The target, a DUF7344 domain-containing protein from Halobacteriales: MATLDTIFDLFSKKRRRHALYYLDQQSGTVTVDEVVEYVANHENDATDETIPDEQYDRIELSLRQVHIPKTAEIDSIEYDRNEGEITIQGTPTEFDAIVTVAKVLEHAD

The starting binder, a nanobody: QLQLQESGPGLVKPSETLSLTCTVSGGSINPSALRWGWIRQPPGKGLEWIGHIGFEERTKYNPSLENRVTISVDTSKNQFSLKLSSVTAADTAVYYCARAVRVSGGEISIDYRGQGTLVTVSS

The predicted pose of the binder on its target:
């Protein structure tokens, strides 16, 4: 059971929030590569053709090394670092509600 | 888990429009905003990229086909489609729908592909 402090810490970084937005929409297994593309397209006003390769690679590195492992502190998210796979098995209702509110606040811009 | 399935007529008359639909299951087209596209393989030839639709429904097409191709998405049905107008016998091929992602080094890699559907353009 995640604590309130754990939940707020998960939402404290913009890049991690966008990973959580994608993962909340998924069930079953997804790849790190698809998370990276989602985050790259959604955290800024950018497209796949306007993000320089170096910036994209930095996003990927931070997601693989920091943010995705952090999301796996939620019991319903498992990260297989060797396969680059993330498995999602139904997130708690209160977590889903917080994601919904965060999405609204973040996209108001 | 993610699966892509092509559907549509296997026979199209010359000068008409080839129309195919890809149904995505085990994942959502919206709001992943990944790249959803079409490739084809004419008999005895290599794979040819047709085009894709990505973030914010932005399209990119093979320049050799771009004046005849439309790719669109229907998020309510979790489907995306290909329309290729003014077909000729040269458009006879196996057509595959695919999902693609950008990977390290700036390359585009296909990570999921359908089984393919043969479309014959026949007079």
């Amino acid at each position: 059971m995640a604590t309130l402090d754990t939940i707020f810490d998960l939402f404290s970084k913009k890049r991690r929030r966008h990973a959580l937005y994608y993962l909340d929409q998924q069930s079953g297994t997804v790849t790190v590569d698809e998370v990276v593309e989602y985050v790259a397209n959604h955290e800024n006003d950018a497209t796949d053709e306007t993000i320089p390769d170096e910036q994209y690679d930095r996003i990927e590195l931070s997601l693989r090394q920091v943010h995705i492992p952090k999301t796996a502190e939620i019991d319903s998210i498992e990260y297989d670092r060797n396969e680059g796979e993330i498995t999602i098995q139904g997130t708690p209702t209160e977590f889903d509600a917080i994601v919904t509110v965060a999405k609204v606040l973040e996209h108001a811009d | 888990q993610l699966q892509l399935q092509e559907s549509g007529p296997g026979l199209v008359k010359p000068s008409e429009t080839l129309s195919l639909t890809c149904t995505v299951s085990g994942g959502s087209i919206n709001p992943s905003a990944l790249r959803w596209g079409w490739i084809r393989q004419p008999p005895g030839k290599g794979l040819e990229w047709i085009g894709h639709i990505g973030f914010e429904e932005r399209t990119k097409y093979n320049p050799s086909l771009e004046n005849r191709v439309t790719i669109s998405v229907d998020t309510s049905k979790n489907q995306f489609s290909l329309k290729l107008s003014s077909v000729t016998a040269a458009d006879t091929a196996v057509y595959y729908c695919a999902r693609a992602v950008r990977v390290s080094g700036g390359e585009i890699s296909i990570d999921y592909r359908g089984q393919g559907t043969l479309v014959t353009v026949s007079s």

The site is a strongly acidic stretch of the target. Its helices present Asp33, Glu34, Glu37, Asp53, Asp57 and Glu60 alongside Tyr22, Tyr38, Asn41, His42 and Tyr56, and a loop adds Thr47, Asp48 and Glu49. The nanobody meets it with all three binding loops, CDR1, CDR2 and CDR3. Numbering runs sequentially along each chain and follows no antibody scheme.

Every structure and outcome here is computed, and none has been measured. Each variant is built on the best design so far, called the parent, and compared with it.

Problem: The first variant puts glycine in place of the binder's Ser32, tyrosine in place of Arg35 and threonine in place of Ser104. In CDR1, Ser32 grazes the target's Tyr38 and His42, and Arg35 forms salt bridges with its Glu37 and Asp48. In CDR3, Ser104 hydrogen-bonds to target Glu60. Are these mutations deleterious to binding?

Solution: Yes, they are predicted to be deleterious. No reliable bound arrangement emerges. Losing arginine's positive charge beside the target's carboxylates is a plausible cause, though the three mutations cannot be judged separately.

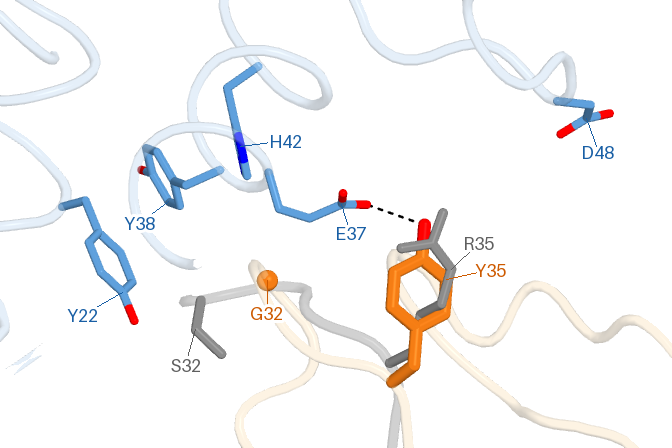
Tyrosine in place of Arg35 and glycine in place of Ser32, with old side chains gray, new ones orange and target residues, including Glu37, Tyr38 and Asp48, blue. Only one of the repeated predictions is pictured each time, with dashes for its possible hydrogen bonds; the discussion ignores those that don't recur across predictions.

Problem: In CDR2, Phe55 rests against the target's Asn41, His42 and Thr47, while Lys60 only brushes its Glu49. Could leucine in place of Phe55, with tyrosine in place of Lys60, weaken the interaction?

Solution: Yes, the prediction is a weaker interaction. The binder's placement becomes uncertain. An aromatic ring at one position and a positive charge at the other disappear together, and either loss could matter.

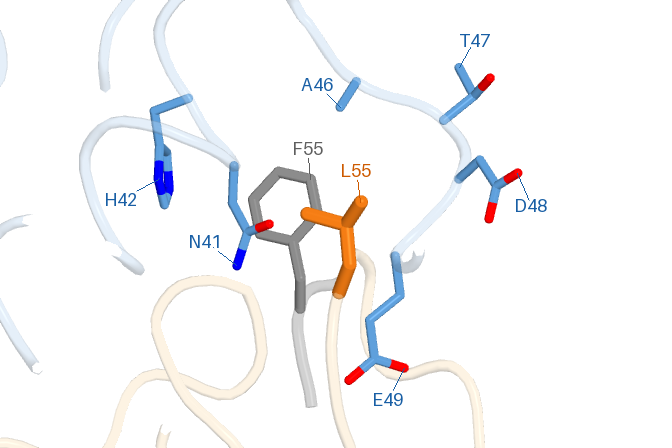
Leucine in place of Phe55, near the target's Asn41, His42, Thr47 and Glu49.

Problem: What is the expected affinity change with leucine in place of Phe55 alone, altering only the side chain that lies on the target's Asn41, His42 and Thr47?

Solution: A decrease is expected, so this mutation is unfavorable even with the binder's Lys60 intact. There is no dependable complex to inspect. Leucine is still hydrophobic, which suggests that the patch prefers phenylalanine's broad, flat face.

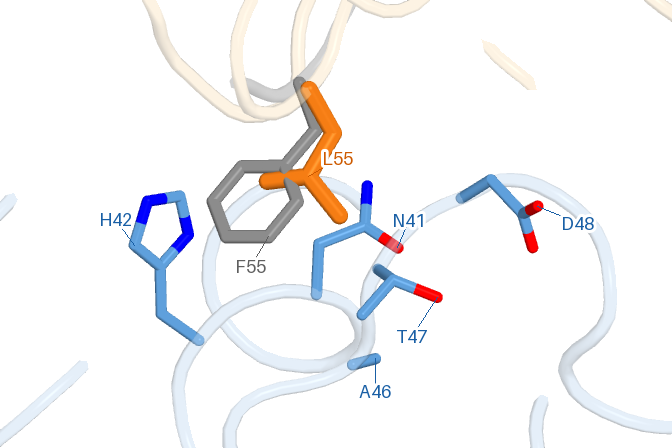
Leucine in place of Phe55, with the target's Asn41, His42 and Thr47.

Problem: The binder gets arginine in place of Ser32, lysine in place of Arg35 and glutamate in place of Gly106. Ser32 skims target Tyr38 and His42, Arg35 pairs with target Glu37 and Asp48, and Gly106 just reaches target Asp53. Would this be expected to raise or lower binding relative to the parent?

Solution: Lower it, most likely. The new contacts are unclear. Lysine keeps arginine's charge but lacks its forked hydrogen-bonding group, glutamate may repel target Asp53, and arginine could crowd position 32.

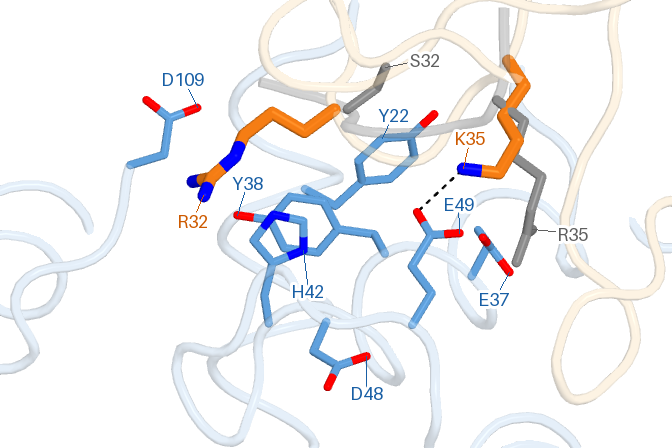
Arginine in place of Ser32 and lysine in place of Arg35, near the target's Glu37, Tyr38, His42 and Asp48.

Problem: Arg99, in CDR3, makes a salt bridge with the target's Glu34. Is asparagine in place of Arg99 deleterious to binding?

Solution: Yes, the computed effect is deleterious, and the variant finds no convincing seat on the target. Asparagine is short and neutral, so the likely cost is the missing charge pair.

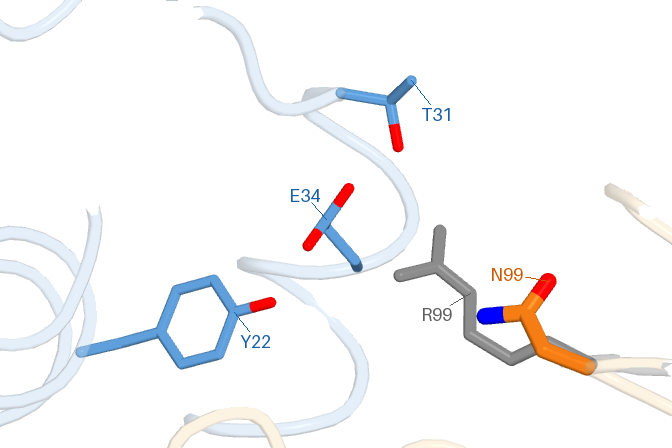
Asparagine in place of Arg99, laid onto the parent's pose beside the target's Tyr22, Thr31 and Glu34.

Problem: Leu34, in CDR1, lies against the target's Glu34 and Glu37. In CDR3, Ser104 bonds to target Glu60, and Gly105 lightly contacts target Asp53 and Asp57. Could lysine in place of Leu34, glycine in place of Ser104 and arginine in place of Gly105 weaken the interaction?

Solution: Yes, they are predicted to weaken it, leaving no trustworthy view of the interface. Adding positive charge against an acidic surface is not automatically helpful. Lost packing, a lost hydroxyl or a reshaped CDR3 might outweigh the attraction.

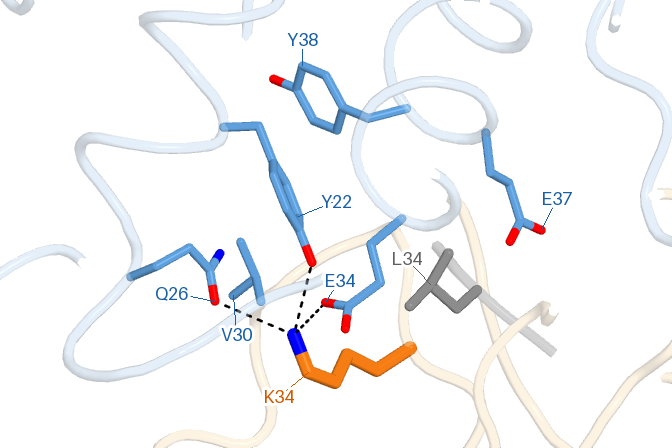
Lysine in place of the binder's Leu34, near the target's Glu34, Glu37 and Tyr38.

Problem: Val101, in CDR3, sits against the target's Asp33. What is the expected affinity change with tyrosine in place of Val101?

Solution: A predicted decrease. The complex is too uncertain to show why, but a large aromatic ring may not fit where compact valine does.

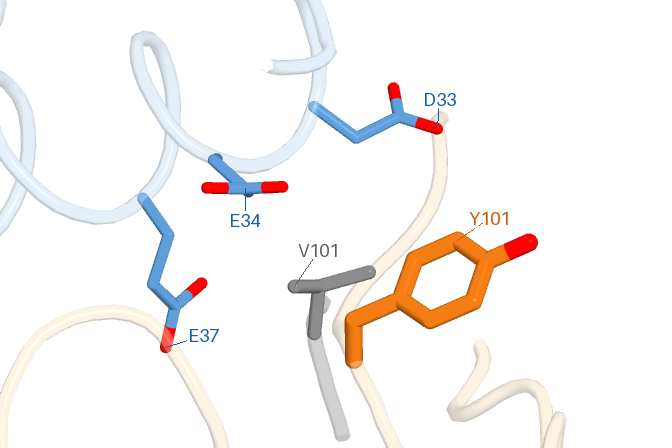
Tyrosine in place of Val101, with the target's Asp33, Glu34 and Glu37.

Problem: The binder's Leu34 leans on target Glu34 and Glu37, and its Gly106 grazes target Asp53. Would glutamate in place of Leu34, with lysine in place of Gly106, be expected to raise or lower binding?

Solution: Lower it, according to the prediction, which settles on no clear binding mode. Glutamate would put a negative charge among other negative charges. Lysine might suit target Asp53, but it also removes glycine's backbone freedom.

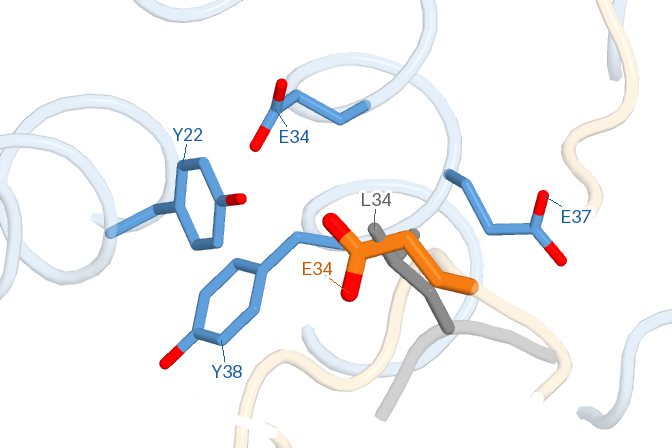
Glutamate in place of the binder's Leu34, laid onto the parent's pose near the target's Glu34 and Glu37.

Problem: Pro31, in CDR1, has no consistent contact with the target, while the binder's Arg99 pairs with target Glu34. Is alanine in place of Pro31, together with glutamate in place of Arg99, deleterious to binding?

Solution: Yes, the pair is modelled as deleterious, with the binder's position unresolved. Reversing the charge would turn attraction into repulsion, consistent with the asparagine result at position 99. The alanine's share is unknown.

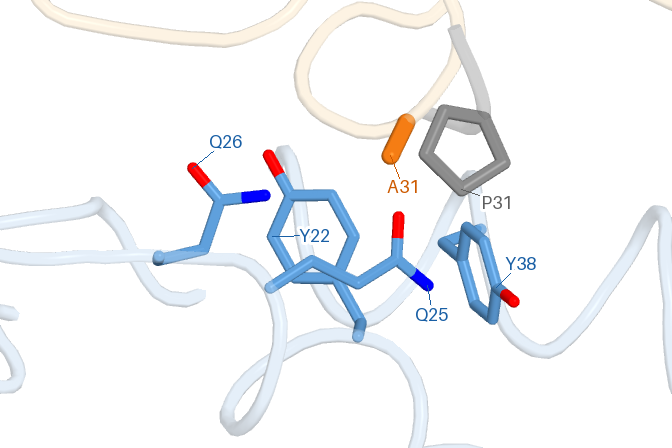
Alanine in place of Pro31, laid onto the parent's pose near the target's Tyr22, Gln26 and Tyr38.

Problem: In CDR2, Phe55 covers the target's Asn41, His42 and Thr47, and Glu57 has no steady partner. Could leucine in place of Phe55, with arginine in place of Glu57, weaken the interaction?

Solution: Yes, weaker binding is expected, and no firm contacts can be assigned. Leucine is already unfavorable alone, and a more positive CDR2 apparently does not make up for it.

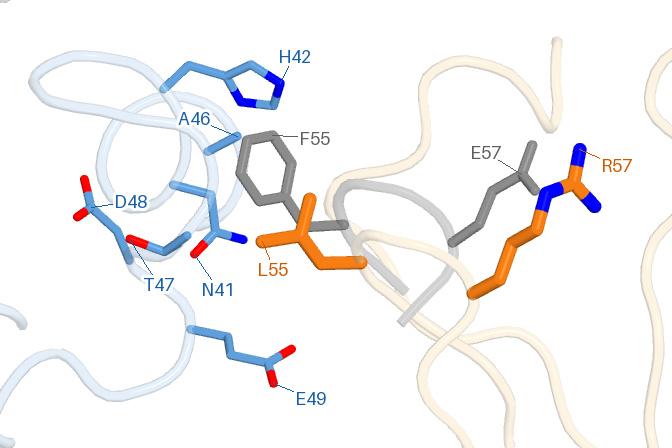
Leucine in place of Phe55 and arginine in place of Glu57, near the target's Asn41, His42, Thr47 and Glu49.

Problem: The binder's Leu34 touches target Glu34 and Glu37, and its Gly106 sits at the edge of target Asp53. What is the expected affinity change with tyrosine in place of Leu34 and asparagine in place of Gly106?

Solution: A computed decrease, so the starting design remains the parent. Without a credible complex, the reason is a guess: tyrosine may be too bulky, or CDR3 may need its flexible glycine.

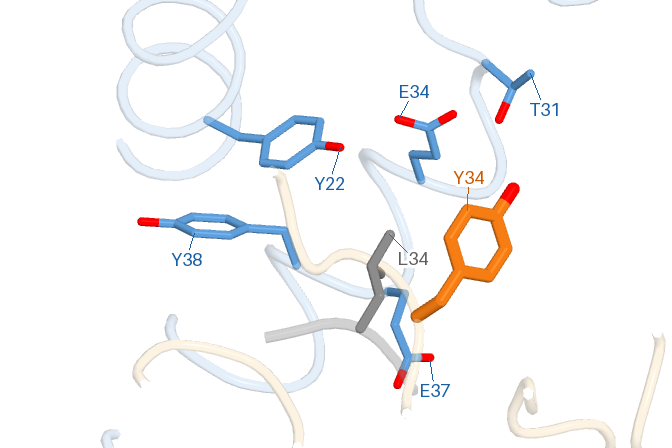
Tyrosine in place of the binder's Leu34, with the target's Tyr22, Glu34 and Glu37.

Problem: The binder's Ser32 brushes target Tyr38 and His42, and its Ser104 hydrogen-bonds to target Glu60. Would aspartate in place of Ser32 and histidine in place of Ser104 be expected to raise or lower binding?

Solution: Raise it, by the prediction, and this variant becomes the parent. Asp32 nestles against target Tyr38 and His42 and makes a backbone hydrogen bond to target Asn41. His104 rests on target Asp57 instead of bonding to Glu60. Elsewhere, the binder's Asn30 gains a hydrogen bond to target Tyr22 and its Gly105 gains a backbone bond to target Asp57, while its Arg102 loses a backbone bond to target Glu37.

Both loops seem to fit more closely, which may explain why an extra negative charge is tolerated. Neither mutation can take the credit alone.

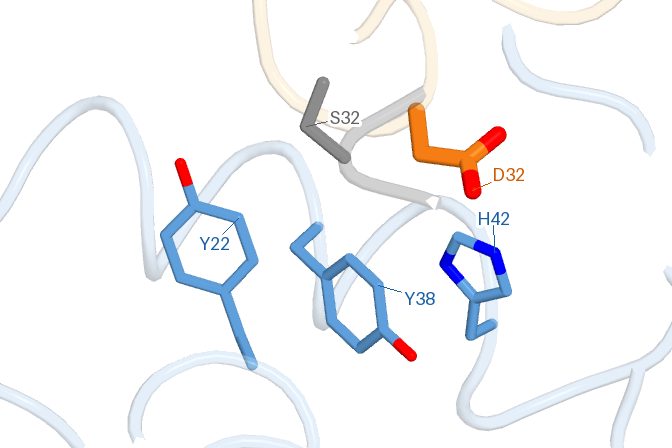
Aspartate in place of Ser32, with the target's Tyr22, Tyr38 and His42.

Problem: In the new parent, Asn30 hydrogen-bonds to target Tyr22, while Leu34 lies against target Glu34 and Arg99 forms a salt bridge with it. Are aspartate in place of Asn30, tyrosine in place of Leu34 and methionine in place of Arg99 deleterious to binding?

Solution: Yes, and the predicted loss is large. The binder no longer has a well-defined position. Methionine cannot keep the salt bridge, echoing the other replacements of Arg99, and an added acid and a bulky ring may compound the damage.

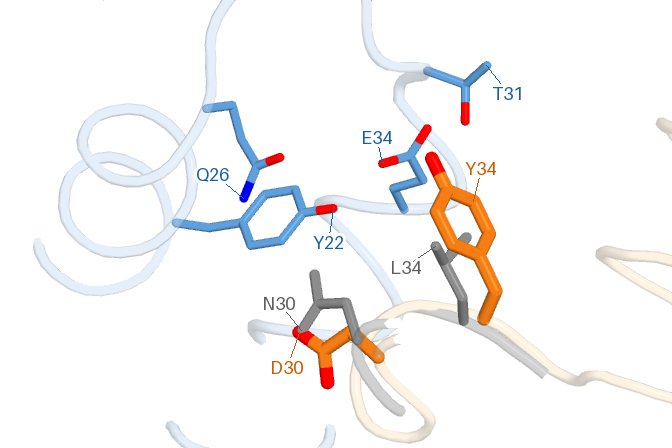
Tyrosine in place of Leu34 and aspartate in place of Asn30, laid onto the parent's pose near the target's Tyr22 and Glu34.

Problem: The binder's Leu34 still rests on the target's Glu34. Could histidine in place of Leu34 weaken the interaction?

Solution: Unlikely; it is predicted to strengthen it greatly, and the mutation is carried forward. His34 lies against the same glutamate. The binder's His104 gains a hydrogen bond to target Glu60, while its Asn30 loses the bond to target Tyr22 and its Ala33 stops packing against target Tyr38.

These shifts do not readily explain so large a gain. Perhaps a compact polar ring suits the acidic surroundings better than leucine does, without tyrosine's bulk or the full charge of lysine or glutamate.

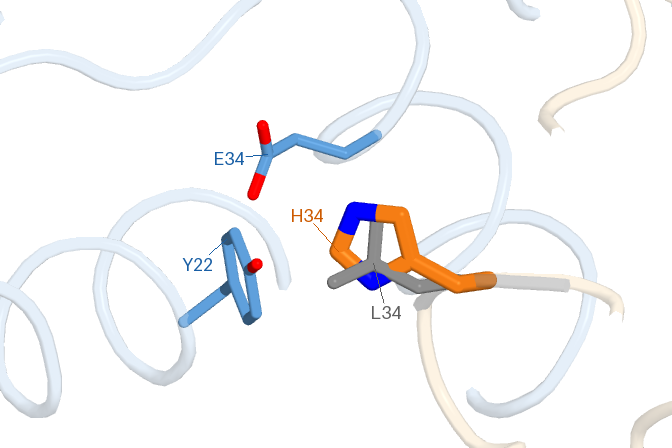
Histidine in place of the binder's Leu34, beside the target's Tyr22 and Glu34.

Problem: Pro31, in CDR1, now just reaches target Asn41. In CDR3, Ala100 has no lasting target contact and Val103 skims target Asp33. What is the expected affinity change with leucine in place of Pro31, valine in place of Ala100 and threonine in place of Val103?

Solution: An increase is expected, and all three mutations join the parent. Leu31 only grazes target Asn41, and neither Val100 nor Thr103 holds a steady contact. The contacts do not explain the gain, though an effect on loop shape is possible.

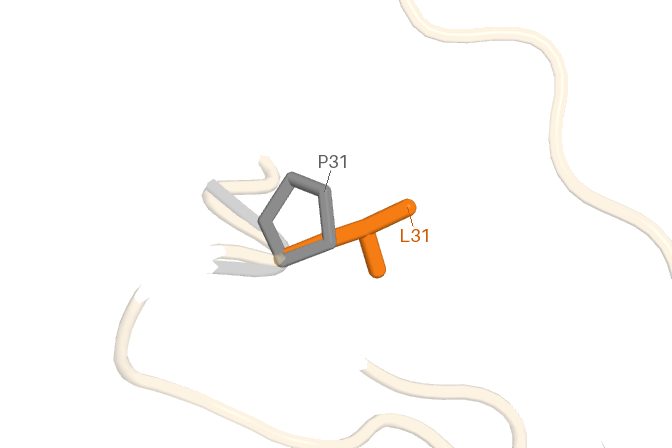
Leucine in place of Pro31, with no target residue close enough to be drawn.

Problem: The binder's Val101 remains against target Asp33. Relative to the parent, would glycine in place of Val101 be expected to raise or lower binding?

Solution: Lower it, in the prediction, so valine stays. Gly101 has no stable contact with the target. Since tyrosine also fares worse here, the position seems to need enough side chain to reach the surface, but not much more.

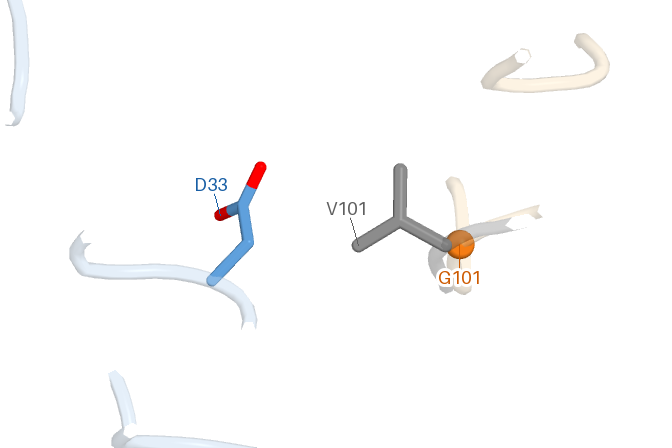
Glycine in place of Val101, beside the target's Asp33.

Problem: Arg58, in CDR2, hydrogen-bonds to the backbone of target Thr47 and Glu49 and lies along target Asp48. The binder's Leu31 brushes target Asn41, and its Gly105 makes a backbone hydrogen bond to target Asp57. Are histidine in place of Leu31, tyrosine in place of Arg58 and serine in place of Gly105 deleterious to binding?

Solution: Yes, they are predicted to be strongly deleterious, and the parent stands. No reliable complex remains. Tyrosine probably cannot reproduce arginine's hold on the target loop, and serine may distort CDR3, but neither is tested alone.

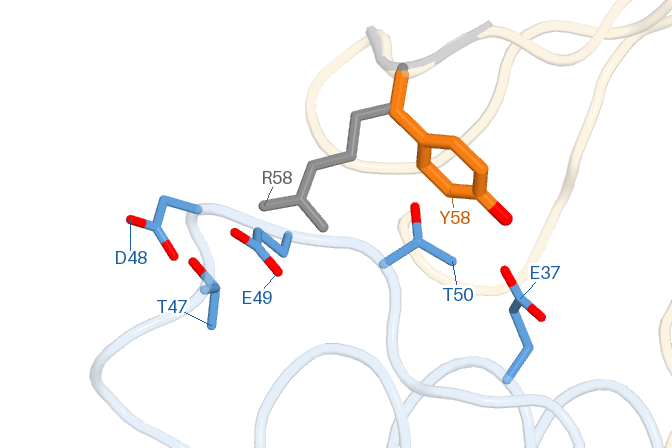
Tyrosine in place of Arg58, laid onto the parent's pose near the target's Thr47, Asp48 and Glu49.

The best design overall: QLQLQESGPGLVKPSETLSLTCTVSGGSINLDAHRWGWIRQPPGKGLEWIGHIGFEERTKYNPSLENRVTISVDTSKNQFSLKLSSVTAADTAVYYCARVVRTHGGEISIDYRGQGTLVTVSS

It differs from the start by Leu31, Asp32, His34, Val100, Thr103 and His104. Its predicted binding is far better, although the modelled interface is only moderately confident.

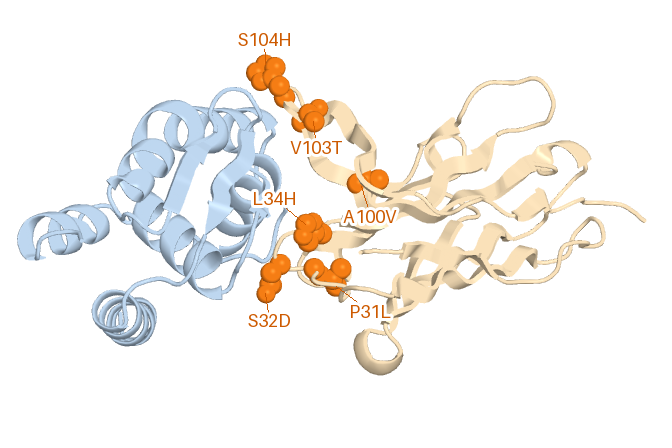
The whole final complex, with the target pale blue, the binder pale orange and side chains that differ from the start as orange spheres.

So what does this target want? In CDR1, the predictions favor histidine at position 34 against target Glu34, the only gain traced to a single mutation. They also favor Asp32 against target Tyr38 and His42, introduced together with CDR3's His104 against target Asp57. Leu31, Val100 and Thr103 help as a group, with little direct contact.

Around these, the predictions favor an aromatic ring at binder position 55, over target Asn41 and His42, and a compact valine at 101, on target Asp33. Arginines carry much of the rest: Arg35 pairs with target Glu37, Arg58 holds the backbone of the target loop, and Arg102, never mutated here, pairs with target Asp53 and rests on target Tyr56. Arg99 is also worth keeping, since every variant replacing it fares worse, although its salt bridge is not among the final design's main contacts. Gly105 contributes through its backbone to target Asp57.

The predictions argue against swapping Phe55 for leucine, making position 101 much larger or smaller, and removing the interface arginines. More tentatively, because the evidence comes from combined mutations, they disfavor a fully charged residue or tyrosine at binder position 34 and the replacement of Gly105 or Gly106. Acidic as this target is, they favor a close fit and well-placed arginines over simply adding positive charge.